Biochemist: What are we starting from, and how does it sit?

The target, a GntR family transcriptional regulator from Enterobacterales: MSAPSRSSPHYRRIADMLRLTITSGALRAGDRMISARKLAERERVSLPTALEALRCLEAEGLIVARPRSSYYIRLTSQPPRAEPARF

The starting design, a 68-residue minibinder: SNREFQANLQRLKGLHRKLMKKDKRVADDAADAIVEVVILNVLGAASDEEILKKQRRYIEKYSKALAQ

Here is the predicted structure of the unmutated complex.
């Protein structure tokens, strides 16, 4: 049973930390966010935990994923969305 | 000390932009470093002097990378 992972304080704490970092104004729209691997290394958590934290920020519309596993700071006026359809 | 942090941050961001034109792998490393020092500052996870020392080391590192 893997039930406690969504309630783990590690990924929520990391997401809260990154949210504060973004809202501080030190990073601008279009800036690259820390990679999941560097984040996991710095915070001493698993790669899945670091990815979960980044996904929380993506779901809130604060960052956007690129195909090569990089996240970027999103324009604050853009609504949150899932991955766009490709056509 | 906040002014010094911001000045160093602007220097690092400038170095990152120049590296993007020269070597994307080193530029990605610089982008990670920029976010790292912002995290340390926002959380108060290191002293001001430790953060400034880390910024100066990054500035030296990436300045050398541009010069090569």
């Amino acid at each position: 049973m893997s039930a406690p992972s969504r309630s783990s304080p590690h990924y929520r704490r990391i997401a809260d930390m990154l949210r504060l970092t973004i809202t501080s104004g030190a990073l601008r729209a279009g800036d690259r966010m820390i990679s999941a691997r560097k984040l996991a290394e710095r915070e001493r958590v698993s790669l899945p935990t670091a990815l979960e934290a980044l996904r929380c920020l993506e779901a809130e519309g604060l960052i956007v994923a690129r195909p090569r596993s990089s996240y970027y700071i999103r324009l604050t006026s853009q609504p949150p969305r899932a991955e766009p359809a490709r056509f | 000390s906040n002014r010094e942090f911001q000045a160093n941050l602007q220097r690092l961001k400038g170095l990152h932009r120049k590296l993007m034109k020269k070597d994307k792998r080193v530029a990605d490393d610089a982008a990670d470093a920029i976010v790292e020092v912002v995290i340390l500052n926002v959380l108060g996870a290191a002293s001001d002097e430790e953060i400034l020392k880390k910024q100066r080391r990054y500035i030296e590192k990436y300045s050398k990378a541009l010069a090569q």

Structural biologist: The binder's second helix makes most of the contacts. Its Val35, Val38, Ile39, Val42 and Leu43 cover a largely nonpolar target patch, while its Asp28 and Asp32 meet target Arg32. From the first helix, Lys13 reaches target Ala26 and Asp31. All structures and binding effects here are computed, and none has been tested experimentally.

Biochemist: Would the variant with binder lysine 13 changed to arginine bind less well than the starting template?

Structural biologist: Yes, less well, by prediction. Arginine keeps the salt bridge to target Asp31 but loses lysine's hydrogen bond to the Ala26 backbone. It also presses against the already nearby target Arg28, so the lost bond and like-charge crowding may both cost something.

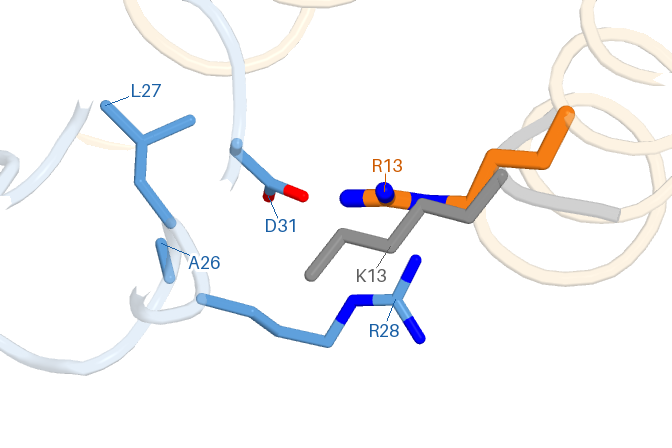
Lysine 13 to arginine, old side chain gray and new orange, with target Ala26, Arg28 and Asp31 in blue. Each close-up shows one of several predicted models, with close polar atoms joined by dashes; a bond that most other predictions lack is treated as absent in the text.

Biochemist: Say whether lysine 13 to histidine, with aspartate 32 to glutamate, raises binding.

Structural biologist: It doesn't; predicted binding falls sharply, and the binder finds no reliable placement. Histidine is shorter than lysine and mostly neutral, while glutamate may overshoot aspartate's hydrogen bonds to target Ser35. Either could be responsible.

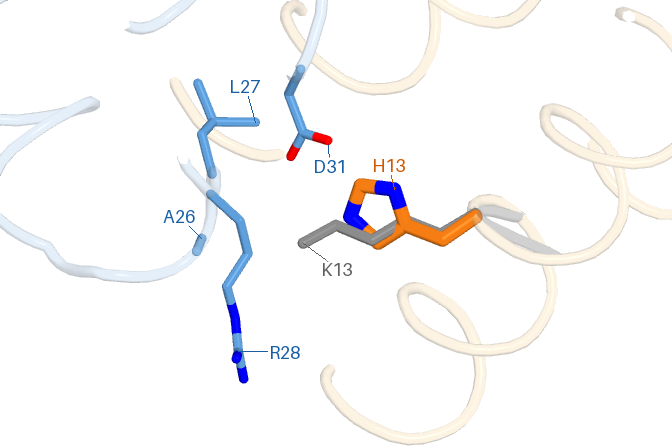
Lysine 13 to histidine, overlaid on the template's pose, near target Ala26 and Asp31.

Biochemist: Would you expect aspartate 32 to tyrosine, plus glutamate 36 to aspartate, to loosen the binder's hold?

Structural biologist: Yes, the modeled hold loosens greatly, leaving the pose uncertain. Binder Asp32 pairs with target Arg32 and hydrogen-bonds to both the side chain and backbone of Ser35. Glu36 only grazes target Arg42, so I suspect the tyrosine, though the mutations aren't separated.

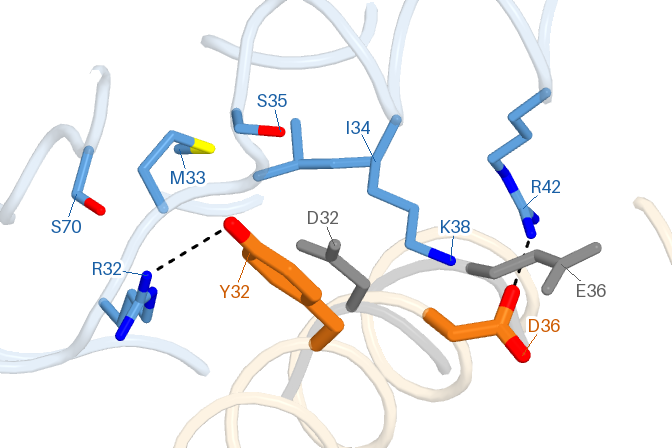
Aspartate 32 to tyrosine and glutamate 36 to aspartate, with target Arg32, Ser35, Lys38 and Arg42.

Biochemist: Does valine 38 to serine lose or gain affinity?

Structural biologist: It loses a great deal of predicted affinity, and no convincing complex forms. The valine rests on target Thr21 and Ala26. A small polar serine probably leaves that surface poorly covered.

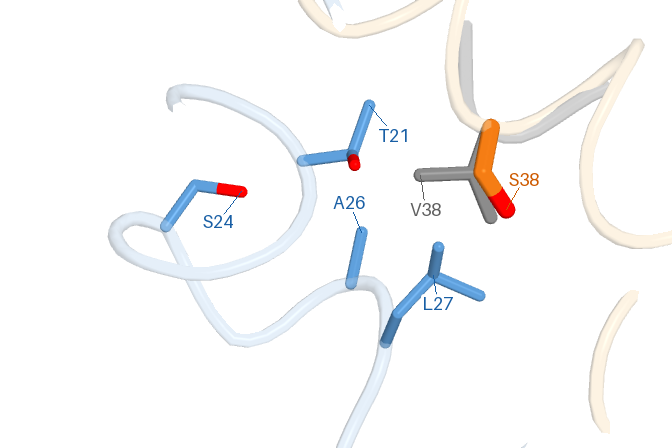
Valine 38 to serine, facing target Thr21, Ala26 and Leu27.

Biochemist: Would alanine 31 to isoleucine, with leucine 40 to phenylalanine, help or hurt?

Structural biologist: Hurt, badly, in the prediction, with no dependable pose. Binder Ala31 lies against target Arg32, and Leu40 against target Arg42. Both mutations add nonpolar bulk beside an arginine, but I can't tell which matters.

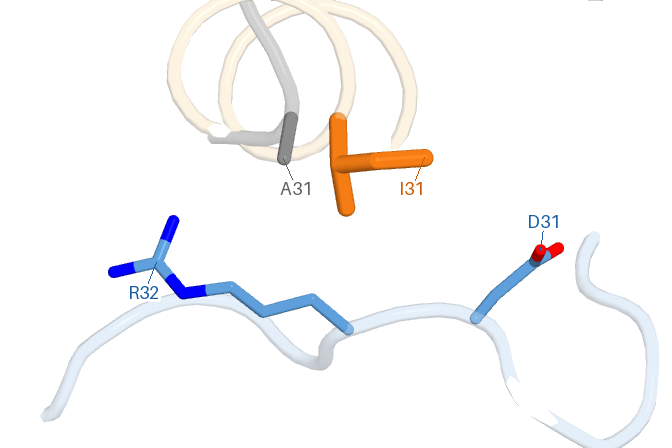
Alanine 31 to isoleucine, beside target Asp31 and Arg32.

Biochemist: Is the effect of valine 42 to proline positive, negative, or null?

Structural biologist: Strongly negative, as computed, and the docking becomes unclear. The valine contacts target Leu20 and Thr21 from the second helix. Proline lacks a backbone amide hydrogen and may distort that helix.

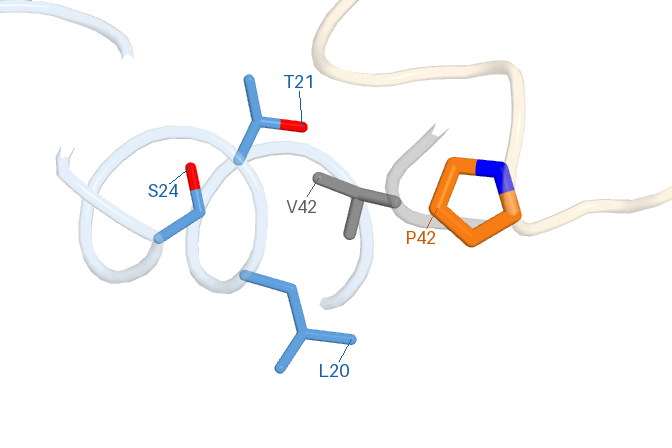
Valine 42 to proline, overlaid on the template's pose, near target Leu20 and Thr21.

Biochemist: Would a variant with alanine 31 to lysine and valine 35 to proline bind less well than the template?

Structural biologist: Yes, it is predicted to, though it still docks. The lysine brings positive charge up to target Arg32. Proline keeps valine's contacts with target Met33 and Ile34 but loses Leu27, and binder Ile39 shifts from target Thr21 toward Ile34. Repulsion and altered packing could both contribute.

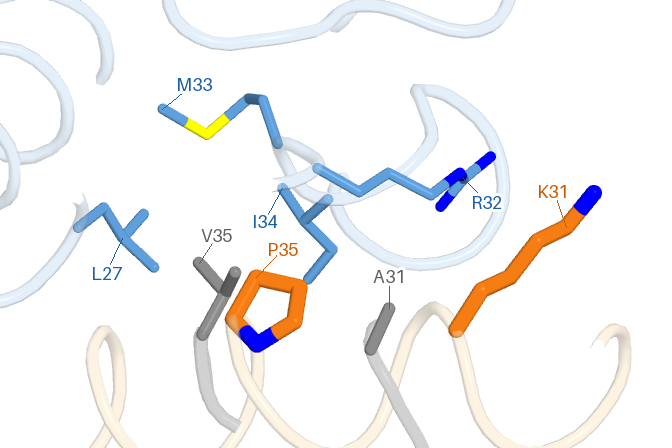
Valine 35 to proline and alanine 31 to lysine, with target Leu27, Arg32, Met33 and Ile34.

Biochemist: Does aspartate 32 to tryptophan raise binding?

Structural biologist: No, it lowers expected binding steeply, and the model cannot settle on a pose. This single mutation suggests that the site between target Arg32, Ser35 and Lys38 prefers a compact acid to a large neutral ring.

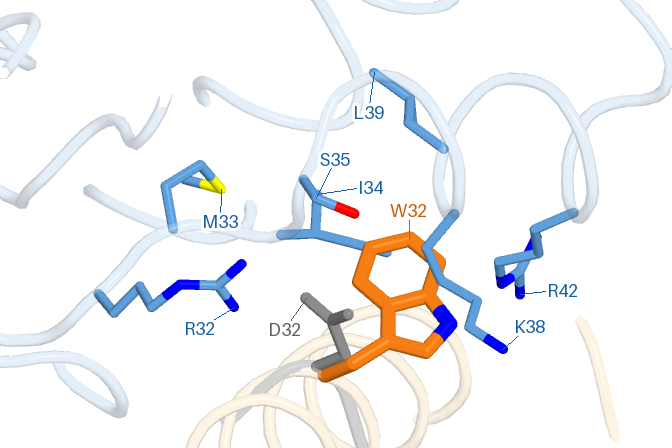
Aspartate 32 to tryptophan, overlaid on the template's pose, among target Arg32, Ser35 and Lys38.

Biochemist: Would you expect valine 35 to alanine to loosen the hold?

Structural biologist: Yes, greatly; the prediction no longer places the binder with confidence. Valine touches target Leu27, Met33 and Ile34, and a lone methyl group probably cannot fill that space. Proline, closer to valine in size, at least retained a pose.

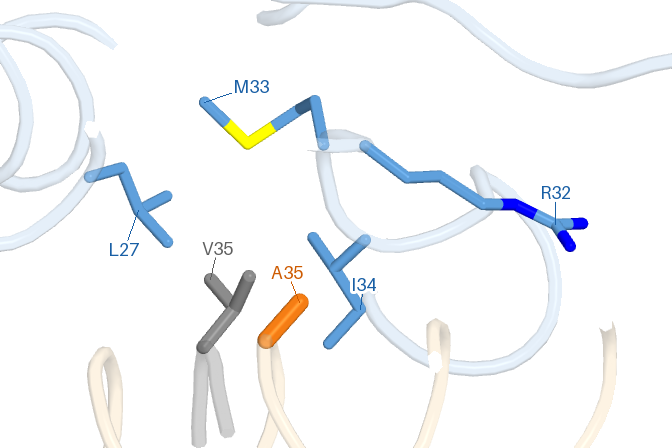
Valine 35 to alanine, facing target Leu27, Met33 and Ile34.

Biochemist: Does glutamine 6 to methionine lose or gain affinity?

Structural biologist: It gains predicted affinity and becomes the template. In the first helix, glutamine has no consistent partner, whereas methionine settles on target Ala26, joined by binder Leu9. That nonpolar cover seems to outweigh changes at target Arg32, which loses its salt bridge with binder Asp32 and its packing with Asp28, and now has binder Lys24 nearby.

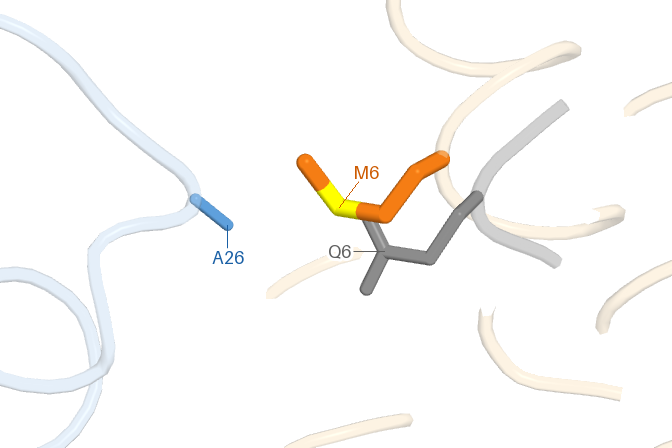
Glutamine 6 to methionine, beside target Ala26.

Biochemist: Would lysine 13 to methionine help or hurt?

Structural biologist: Hurt, severely, by the model, which gives no trustworthy arrangement. Methionine has similar reach but can make neither the salt bridge to target Asp31 nor the hydrogen bond to the Ala26 backbone. With the arginine result, this points to lysine's charged tip.

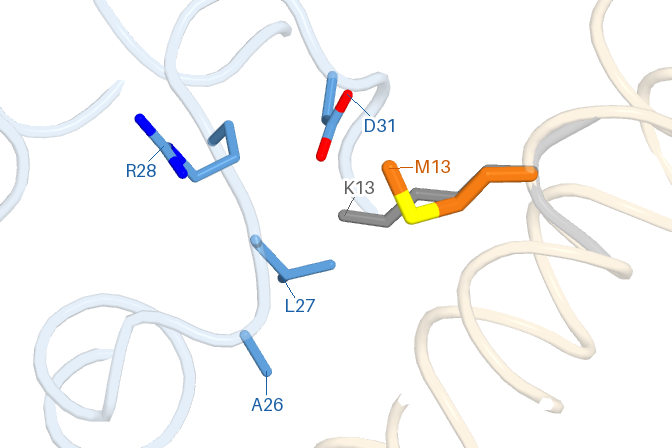
Lysine 13 to methionine, overlaid on the template's pose, near target Ala26 and Asp31.

Biochemist: Is the effect of leucine 40 to aspartate positive, negative, or null?

Structural biologist: Positive, as predicted affinity goes, so it joins Met6 in the template. By this stage the leucine has no stable target contact, while aspartate forms a salt bridge with target Arg42, the likely source of the gain. Binder Asp28 also makes a backbone hydrogen bond to target Arg32. Binder Lys24 leaves that arginine, although Lys54 approaches target Arg42.

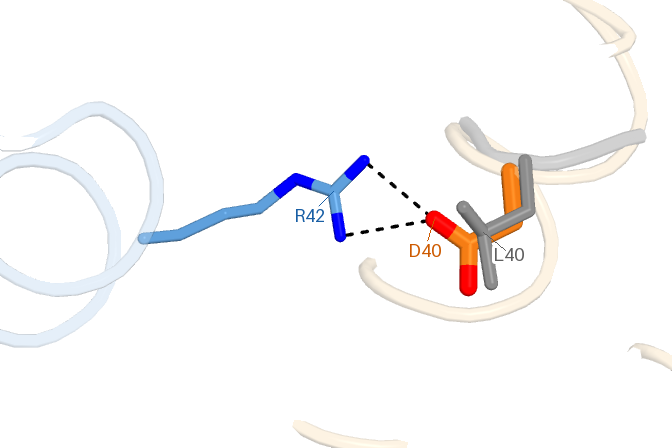
Leucine 40 to aspartate, beside target Arg42.

Biochemist: Would the variant with aspartate 28 to asparagine and aspartate 32 to tyrosine bind less well?

Structural biologist: Yes, far less well in the calculation, with its position unresolved. Both acids facing target Arg32 disappear, including Asp32, which again forms its salt bridge in this template. That fits the earlier aromatic replacements at 32, but leaves asparagine's own effect unknown.

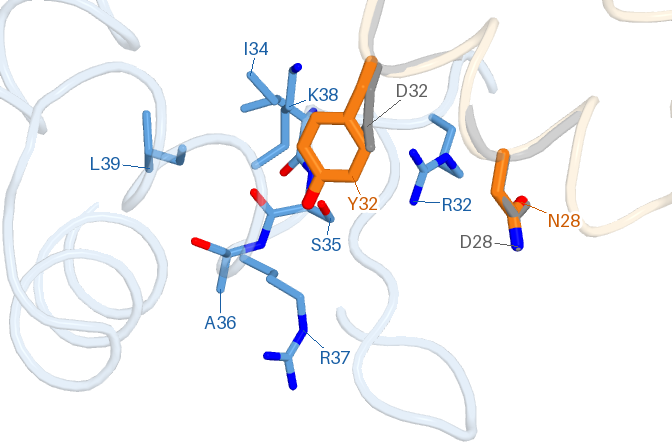
Aspartate 32 to tyrosine and aspartate 28 to asparagine, overlaid on the template's pose, near target Arg32, Ser35 and Lys38.

Biochemist: Say whether isoleucine 39 to phenylalanine raises binding.

Structural biologist: It doesn't; computed binding drops a long way. The ring keeps target Thr21 but trades Met17 and Arg42 for Leu18, Met33 and Ile34. Meanwhile binder Asp32 loses its hydrogen bonds to target Ser35, and Ala31 leaves target Arg32. The extra bulk seems to displace the neighboring polar contacts.

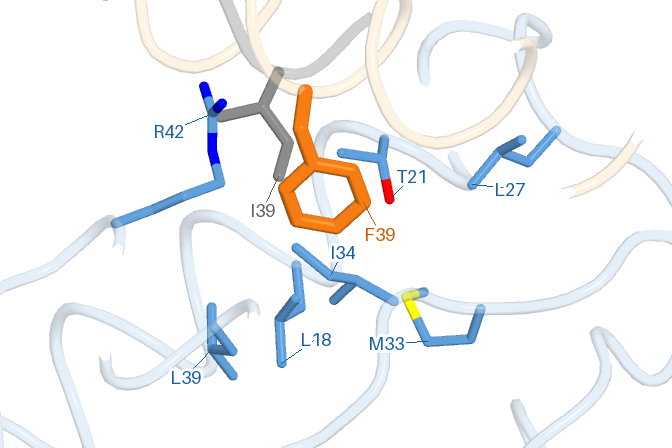
Isoleucine 39 to phenylalanine, among target Leu18, Thr21, Met33 and Ile34.

Biochemist: Would you expect valine 35 to isoleucine, with isoleucine 39 to methionine, to loosen the hold?

Structural biologist: Yes, the predicted hold is much weaker. Ile35 keeps valine's target partners, Met39 swaps target Met17 for Leu18, and binder Val42 gains target Ser24. These modest changes don't explain so large a loss.

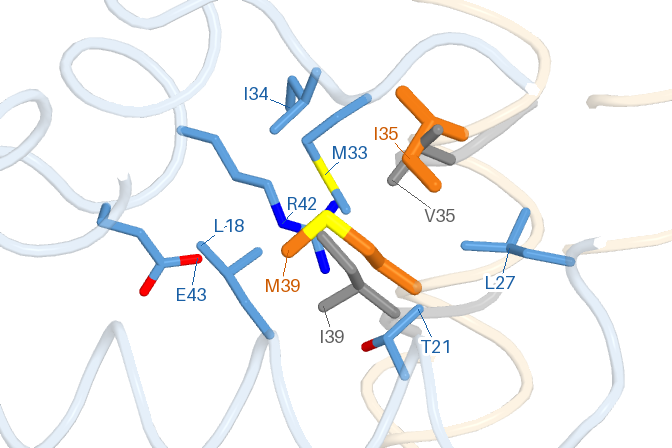
Isoleucine 39 to methionine and valine 35 to isoleucine, with target Leu18, Thr21, Leu27, Met33 and Ile34.

Biochemist: Does leucine 9 to tyrosine lose or gain affinity?

Structural biologist: It loses modeled affinity. Leucine sits on target Ala26, whereas tyrosine only brushes target Asp31. Binder Lys13 loses its hydrogen bond to Ala26, and Val38 loses target Thr21. A new salt bridge from binder Glu36 to target Lys38 and extra packing by Ile39 apparently don't compensate.

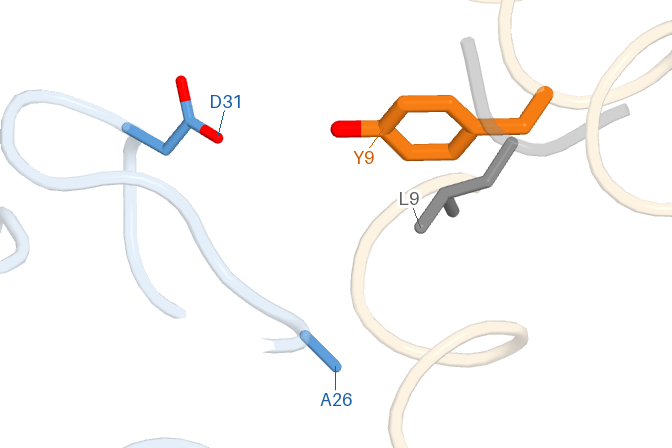
Leucine 9 to tyrosine, near target Ala26 and Asp31.

Biochemist: Would lysine 24 to proline, with leucine 43 to methionine, help or hurt?

Structural biologist: Help, according to the prediction, and both are kept. Neither residue at 24 has a lasting target contact, and Met43 lies on target Met17 just as leucine does. Flexible methionine might fit better, or proline might steady the start of the second helix, but the contacts don't explain the gain or assign it to either.

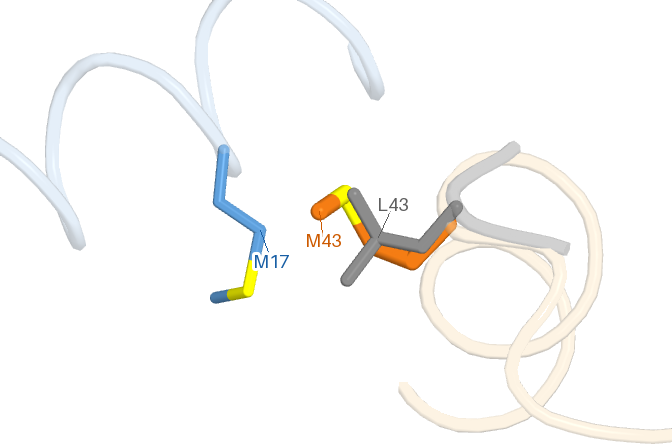
Leucine 43 to methionine, against target Met17.

Biochemist: Which design is best overall?

Structural biologist: That last variant, carrying Met6, Pro24, Asp40 and Met43. It is predicted to bind far better than the start, with a confidently modeled interface.

Its sequence: SNREFMANLQRLKGLHRKLMKKDPRVADDAADAIVEVVIDNVMGAASDEEILKKQRRYIEKYSKALAQ

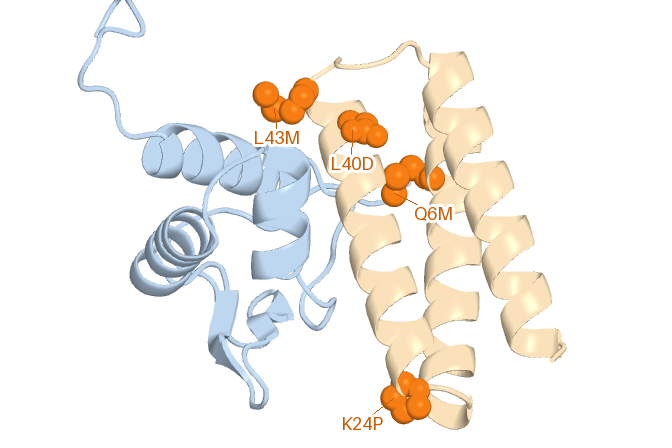
The final complex, target pale blue and binder pale orange, with side chains that differ from the start as orange spheres.

Biochemist: So what does this target want from a binder?

Structural biologist: The predictions favor a closely fitted nonpolar helix face. Binder Val35 covers target Leu27, Met33 and Ile34; Val38 and Val42 cover the stretch from target Leu20 to Leu27; and Ile39 and Met43 meet target Met17. From the first helix, nonpolar Met6 and Leu9 cover target Ala26.

Around that face, they favor specific charges: binder Lys13 for target Asp31 and the Ala26 backbone, Asp32 for target Arg32 and Ser35, and Asp40, joined in the final model by Glu36, for target Arg42. Binder Asp28 and Ala31 also flank target Arg32.

They disfavor replacing the binder's Lys13, shrinking Val35 or Val38, putting aromatic rings at 9, 32 or 39, and placing proline at 42. Proline at 35 and larger residues at 31 also look unpromising, though those appear only alongside other mutations.